Scientist: The binder covers a patch of strands and neighbouring loops on a bacterial DUF2190 domain-containing protein. It is a minibinder of 69 residues.

The target sequence is MKNFVQEGCYVEVTLPYARLSGEGVLVGTSLFGVCVVDGASGASINIHTEGVYDLTAATGAGTDAVVGAKAYWDNTNKRITPVATSNTYVGVFLAAKATADALARVRLNEMVV

The starting binder is SEELFLRLYRQHLEEDPGMPPSHATELVVEQFSLREAKGLPPDASLAERNARYREALPRFREMARRVLQ

Co-folded model of the target and the binder:
Amino acid sequence: MKNFVQEGCYVEVTLPYARLSGEGVLVGTSLFGVCVVDGASGASINIHTEGVYDLTAATGAGTDAVVGAKAYWDNTNKRITPVATSNTYVGVFLAAKATADALARVRLNEMVV
Amino acid sequence: SEELFLRLYRQHLEEDPGMPPSHATELVVEQFSLREAKGLPPDASLAERNARYREALPRFREMARRVLQ
């Protein structure tokens, strides 16, 4: 397989805010994953902490990225961005992202930094 | 569904009381559009998913107008 998506680790967390299945979530300061199921704030659900996901991303000037650029989570707007300032490092871009792209392909870092 | 739209809309406003209602509306429109783009087959390209997302936005904006009137 040329674009292998590694099977991710699953961990159970208490959601800090409501999410739909497939959306990113930042738990505490450093634990990022992708929700397996829908959950309300306070619900206990599993998240994927590893793997490759297409996630909502920031659009507009300064939001483009090349393959291999660091990807960060903007926890205010709940989206991926290449901008590091005030955002949490979560992985790398696996496909080039144009400024108009609203989805970005990200491989999760799995590291707590 | 329109019920899910309203629930997510209210959750955004409750989680961030300073958020303008128009911003909460757009966040939910984006959540629905993302779900639509994820509905493509697993081997769909990122370009195809972005196109589906962009195509879905006006439909969910129209739904938002109906639901929030």

How do they meet?

Colleague: Every structure and outcome here is computed, and none is measured. The binder's first helix lies against target Y17, A18 and L20, its second reaches target E23 and R79, and its third covers target D54 and the stretch from D101 to R105. Each trial mutates the parent, meaning the best binder so far.

Scientist: Does L8F improve recognition of the target?

Colleague: No, predicted recognition is about the same, so the parent stays. Binder L8, in the first helix, rests on target L20, and the larger phenylalanine also reaches target A18 and R19. Elsewhere, contacts come and go, including a lost hydrogen bond from binder K38 to the target S21 backbone. The ring seems to fit without adding much.

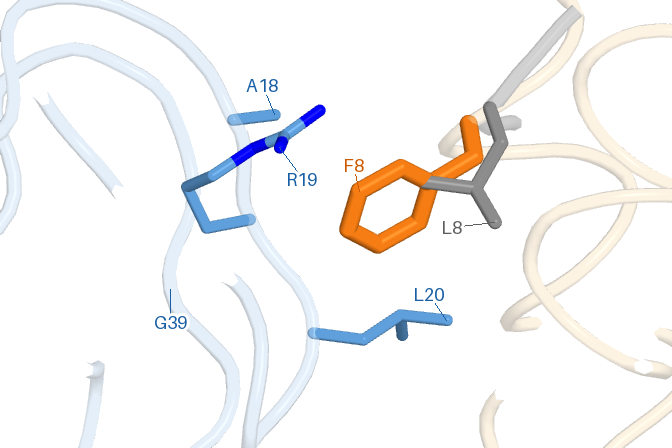
L8F beside target A18, R19 and L20, with the old side chain gray, the new one orange and target residues blue. These views use one predicted model apiece and draw its polar contacts as dashes; the text goes by what most predictions agree on, which may be fewer bonds.

Scientist: How would you rate L46Q: helps, hurts or neutral?

Colleague: It hurts predicted binding. Binder L46, in the third helix, packs against target L103 and R105, whereas glutamine only grazes them and their neighbours. Leucine probably suits the greasy surface offered by a leucine and an arginine's carbon stem better than a polar amide does.

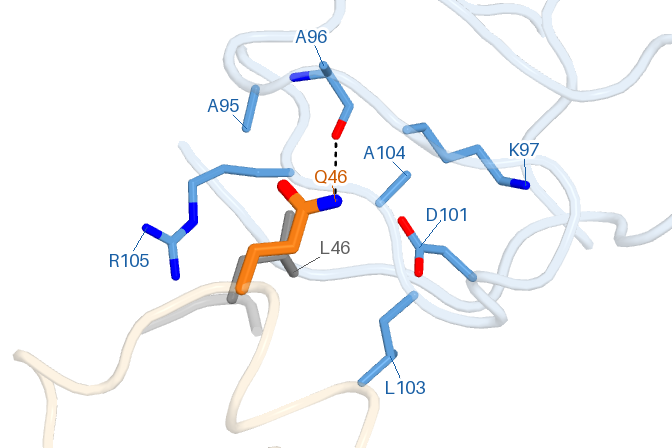
L46Q with target residues including A95, L103 and R105.

Scientist: I'm thinking about L46H+N50I. Is it worth it?

Colleague: Probably not; binding is predicted to fall sharply, and the binder finds no reliable placement. Besides replacing that leucine, this removes binder N50, also in the third helix, which packs on target D101 and L103 and hydrogen-bonds to the backbone of target A102 and L103. Isoleucine's side chain cannot make such bonds, though either mutation could be responsible.

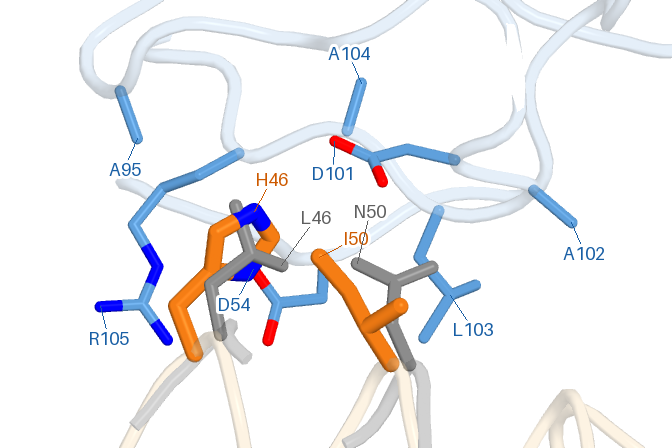
L46H+N50I near target D101, A102, L103 and R105.

Scientist: True or false: relative to the parent, L27M favors binding.

Colleague: False; predicted binding is essentially unaffected, and the parent stays. Binder L27, in the second helix, only brushes target N77 and R79, and the more flexible methionine makes no lasting contact. There appears to be little to lose in this exchange.

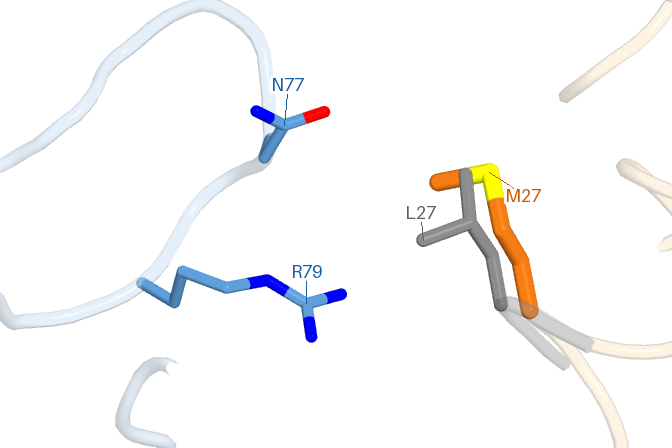
L27M near target N77 and R79.

Scientist: Is binding enhanced by E15M+S45Y?

Colleague: No, it is predicted to be greatly diminished, with no dependable docked arrangement. Binder E15, in the first helix, lies on target Y17 and hydrogen-bonds to the target A18 backbone, while binder S45, in a loop, skims target R105. Losing a polar group or crowding the loop might explain it, but the trial cannot separate them.

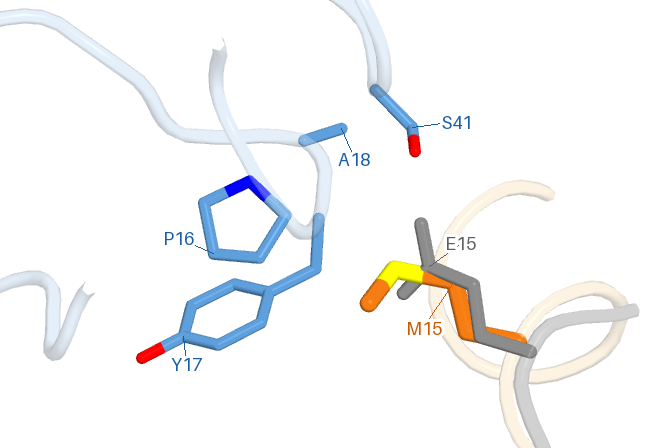
E15M, with the variant laid onto the parent's pose, beside target P16, Y17, A18 and S41.

Scientist: With L8E+N50D, would the binder hold on more firmly?

Colleague: No, far less firmly in the prediction, which leaves its position uncertain. Glutamate puts a charge where binder L8 meets the hydrophobic target L20. Aspartate keeps the shape of binder N50 but loses its hydrogen-bond donor and brings negative charge near target D101. Both are plausible liabilities.

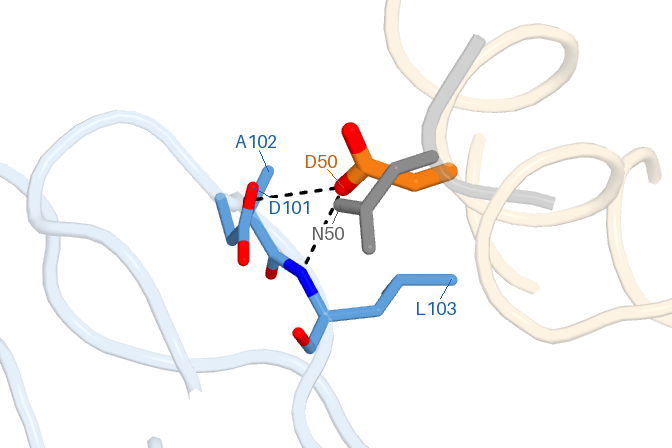
N50D beside target D101, A102 and L103.

Scientist: Does L27F give better recognition?

Colleague: No, the modelled recognition is about equal, so it is not kept. Like the leucine, phenylalanine makes only glancing contact with target N77 and R79, and binder K38 loses its bond to target S21. Extra hydrophobic bulk apparently finds nothing to fill here.

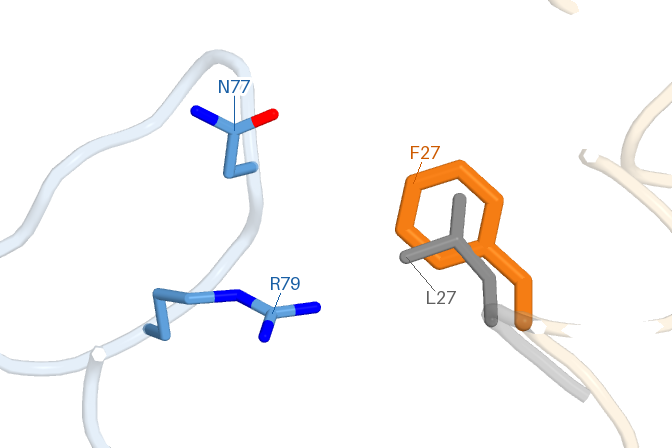
L27F next to target N77 and R79.

Scientist: What is your rating of Y53L?

Colleague: It is predicted to hurt. Binder Y53, in the third helix, sits on target A102 and L103, and leucine still touches both. Binder K38 shifts its hydrogen bonding from the backbone of target S21 to that of target G22 and D54. The contacts do not explain the decline, though a broad ring may cover this patch better.

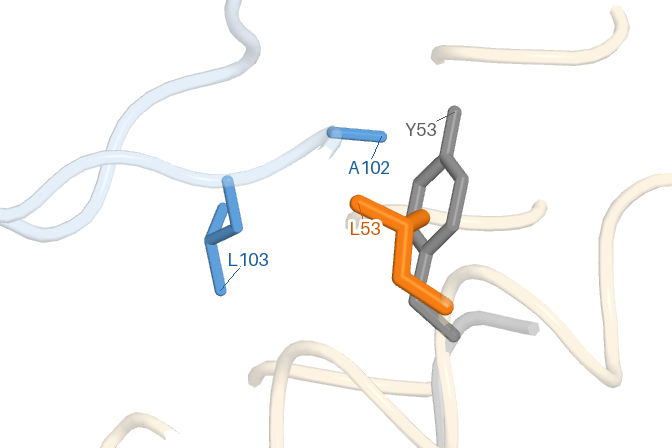
Y53L against target A102 and L103.

Scientist: Is E30D worth making?

Colleague: Probably, yes. A large gain in binding is predicted, and this becomes the parent. Binder E30, in the second helix, forms a salt bridge with target R79. Aspartate, one carbon shorter, keeps that bridge and also packs on target T56. Binder H23 gains packing and a backbone hydrogen bond at target T76, and binder E15 reaches target S41, while binder L34 and L46 lose their packing on target L103. The shorter acid may let the helix settle closer to the loop around target T76.

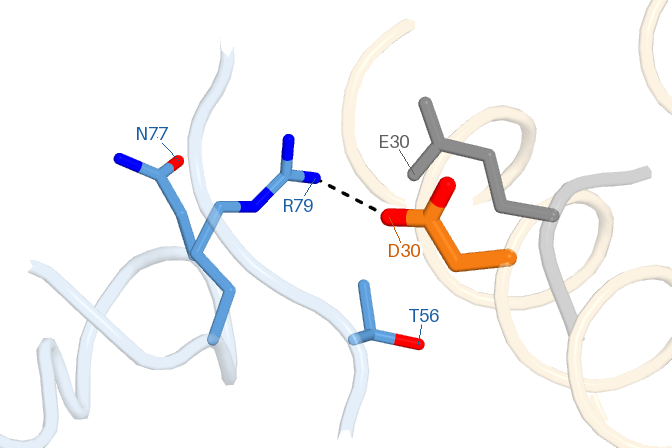
E30D with target T56, N77 and R79.

Scientist: True or false: E15G+R35Y favors binding over the new parent.

Colleague: False; it is expected to disfavor binding. Glycine gives up the packing of binder E15 on target Y17 and S41 and its bond to the target A18 backbone. In the second helix, tyrosine packs on target L20, which binder R35 hardly reaches, and binder Q31 gains a bond to target A18. Those gains may not offset the missing side chain, and glycine can also loosen a helix.

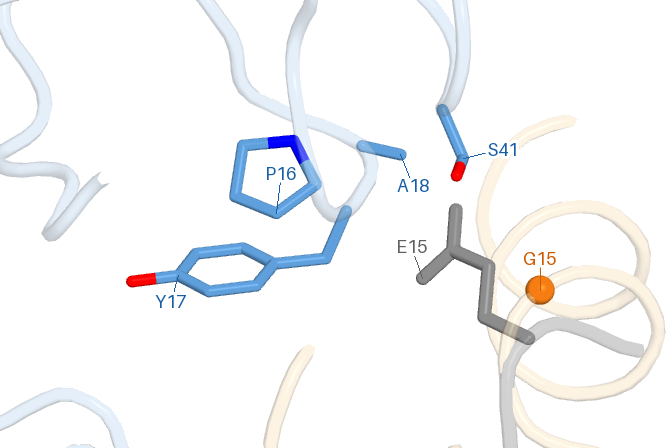
E15G near target P16, Y17, A18 and S41.

Scientist: Does the H23N+R54H variant enhance binding?

Colleague: No, computed binding is much diminished. Binder H23, in the second helix, hydrogen-bonds to target N77 and the T76 backbone, but asparagine holds no stable contact. In the third helix, histidine keeps the bond binder R54 makes to the target A100 backbone but loses its salt bridge with target D101. Binder L27 and D30 also lose packing, although binder L34 gains some. Either shorter side chain may simply fail to reach its partner.

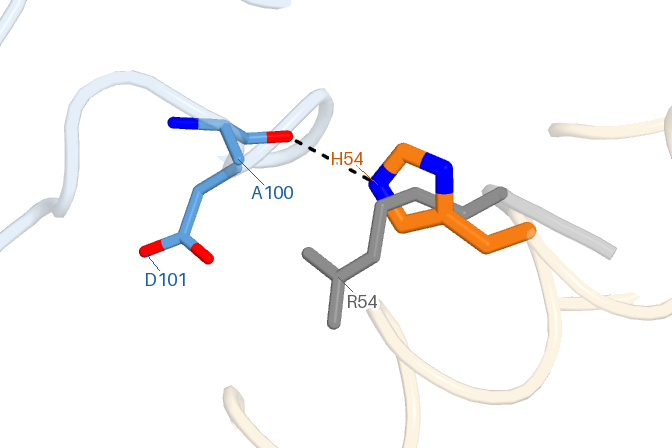
R54H beside target A100 and D101.

Scientist: Would L27N+Q31N give a firmer hold?

Colleague: No, a much weaker one is predicted, and no convincing pose emerges. In this parent, binder L27 packs on target N77 and K78, and binder Q31, a turn along the same helix, packs on and hydrogen-bonds to target E23. Asparagine is more polar than the first and shorter than the second, so both contacts could suffer.

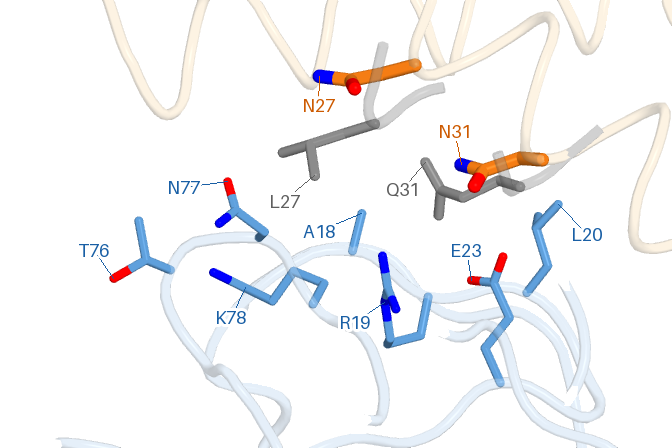
L27N+Q31N among target residues including A18, E23, N77 and K78.

Scientist: Does L27E+R49F improve recognition?

Colleague: No, predicted recognition worsens greatly, and the docking becomes uncertain. Glutamate replaces the leucine lying on target N77 and K78. Phenylalanine removes the salt bridge between binder R49, in the third helix, and target D54, though it also removes a positive charge near target R105. Position 27 may need a nonpolar side chain, or the ring may fit poorly at 49; neither is isolated.

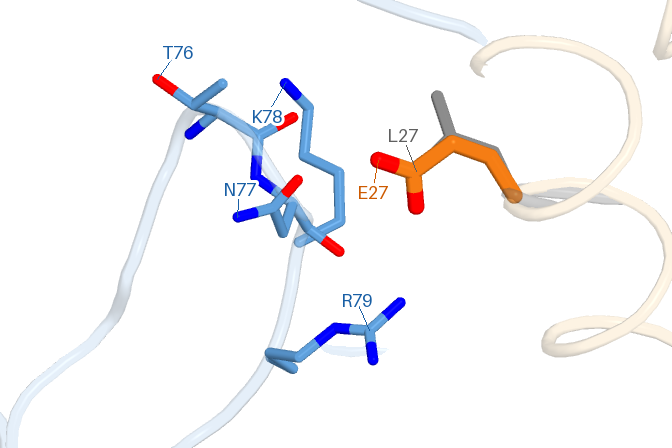
L27E, with the variant laid onto the parent's pose, near target T76, N77, K78 and R79.

Scientist: Does L46R help, hurt or make no difference?

Colleague: It hurts badly in the prediction, with no trustworthy placement. Binder L46 now packs on target R105, so arginine would set one positive charge against another. Repulsion is possible, but glutamine also does worse here, which suggests that losing the leucine matters in itself.

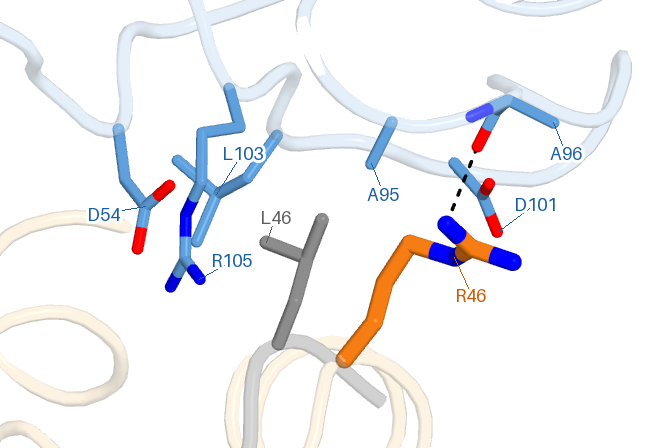
L46R near target D54, L103 and R105.

Scientist: How about Q11M+H12Y, is that worthwhile?

Colleague: Probably not; a steep fall in binding is predicted. In the first helix, binder Q11 packs on target A18 and A40, and methionine keeps only the latter. Tyrosine hydrogen-bonds to target R19, which binder H12 merely grazes. However, binder L8 comes off target L20, and binder Y53 loses a hydrogen bond to target T56. The new bond may come at the cost of how the helix sits.

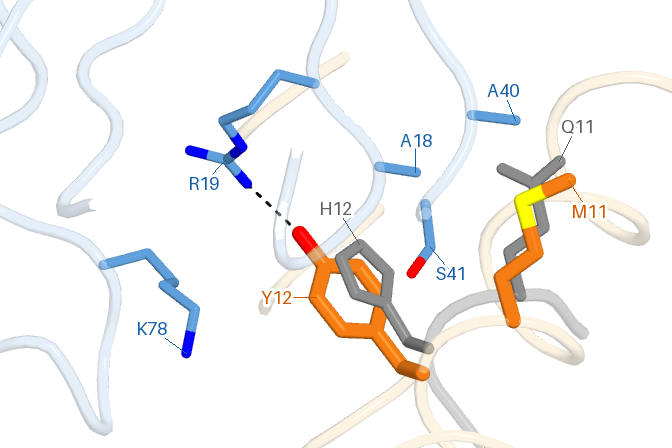
Q11M+H12Y with target A18, R19 and A40.

Scientist: True or false: L46E favors binding.

Colleague: False; it is predicted to disfavor binding strongly, and the binder has no well-defined position. Glutamate might be expected to pair with target R105, where the leucine packs, but target D54 is also nearby. With neutral, positive and negative replacements all doing worse, the likeliest reading is that this spot needs hydrophobic packing.

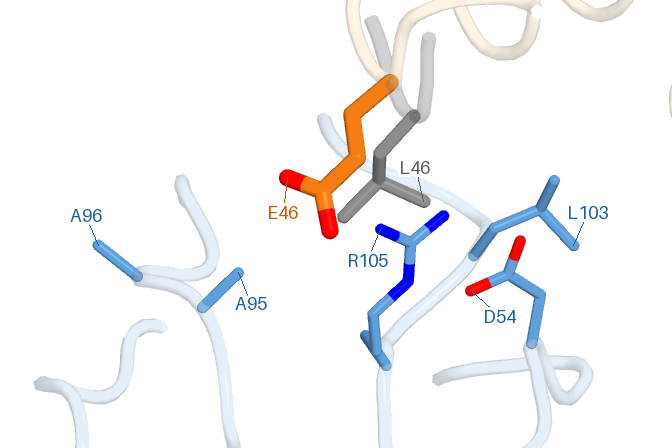
L46E near target D54, L103 and R105.

Scientist: Is binding enhanced with E36D+L57E?

Colleague: Yes, it is predicted to be enhanced, and both mutations join the parent. Neither position, in the second and third helices respectively, has a sustained target contact before or after. Binder H23 trades its hydrogen bond to target N77 for packing, binder Q31 gains a bond to the target A18 backbone, and binder Y53 loses its bond to target T56. The effect seems indirect, and these shifts do not clearly account for it.

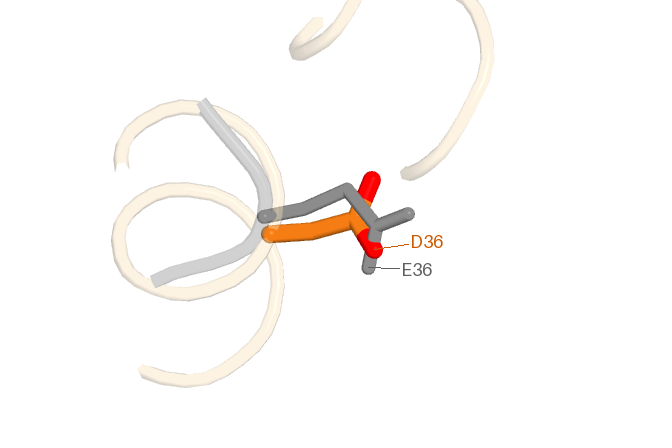
E36D, with no target residue close enough to be drawn.

Scientist: Would the binder grip more firmly with E15Q+R49E?

Colleague: Yes, more firmly according to the prediction, so this becomes the parent. Glutamine keeps the packing of binder E15 on target Y17 and S41 and adds target P16, though the hydrogen bond to target S41 goes. Glutamate at 49 is no longer a like charge beside target R105, but it swaps the salt bridge with target D54 for a like-charge approach. Binder R35 now packs on target L20 and forms a salt bridge with target D38, while binder K38 loses its bond to target S21. Neither mutation can be credited alone, but the old bridge at 49 appears dispensable.

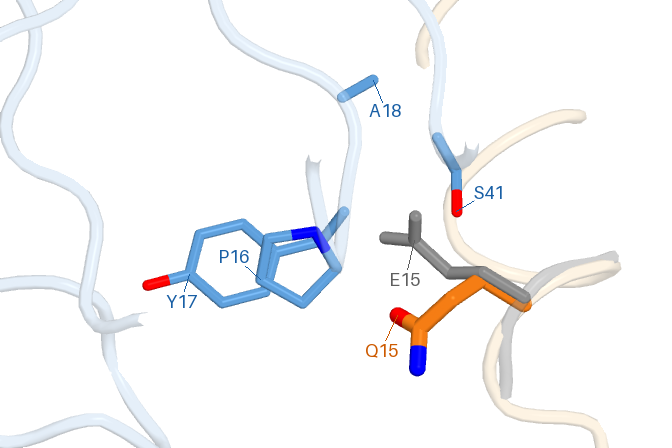
E15Q against target P16, Y17, A18 and S41.

Scientist: Does E26V+N50R bring better recognition?

Colleague: No, predicted recognition is far worse, with no secure pose. Binder E26, in the second helix, has only marginal contact with target R79, and valine removes its charge. Arginine is probably too long to reproduce the bonds from binder N50 to the backbone of target A102 and L103. Every replacement of N50 fares badly, though always alongside another mutation.

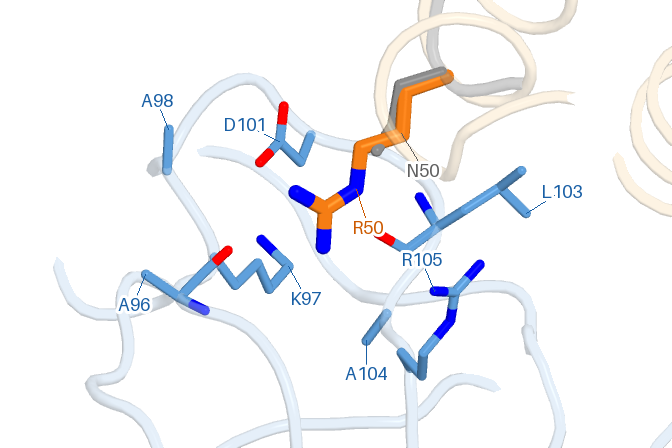
N50R, with the variant laid onto the parent's pose, near target D101, L103 and R105.

Scientist: Which design comes out best overall?

Colleague: The one carrying E15Q+E30D+E36D+R49E+L57E. It is predicted to bind far better than the start, with a confidently modelled interface.

Its sequence is SEELFLRLYRQHLEQDPGMPPSHATELVVDQFSLRDAKGLPPDASLAEENARYREAEPRFREMARRVLQ

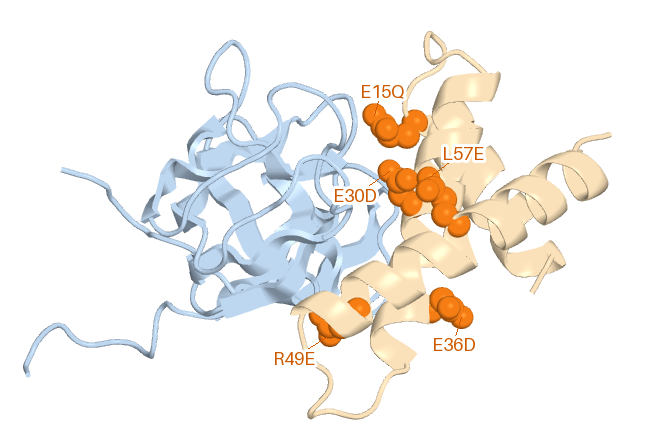
The whole final complex, with the target pale blue, the binder pale orange and side chains that differ from the start as orange spheres.

Scientist: So what does this target want from a binder?

Colleague: The predictions favor a short acid at binder position 30, pairing with target R79 and packing on target T56. They also favor leucine at 46 against target R105, and tyrosine over leucine at 53 on target A102 and L103. Those preferences rest on single mutations.

With less certainty, they favor keeping binder N50 for the target backbone at A102 and L103, binder H23 and L27 against target T76 to K78, binder Q31 for target E23, and binder R54 for target D101. Along the first helix, the best design has a hydrophobe at 8 on target L20 and glutamines at 11 and 15 against target A18 and Y17. Binder R35 and K38 supply positive partners for target D38 and D54.

The predictions discourage polar or charged residues at binder position 46 and, more tentatively, replacing N50, making 8 or 27 polar, or shortening 23, 31 or 54. Extra hydrophobic bulk at 8 or 27 brings no predicted gain in the starting design, so a close fit appears to matter more than size.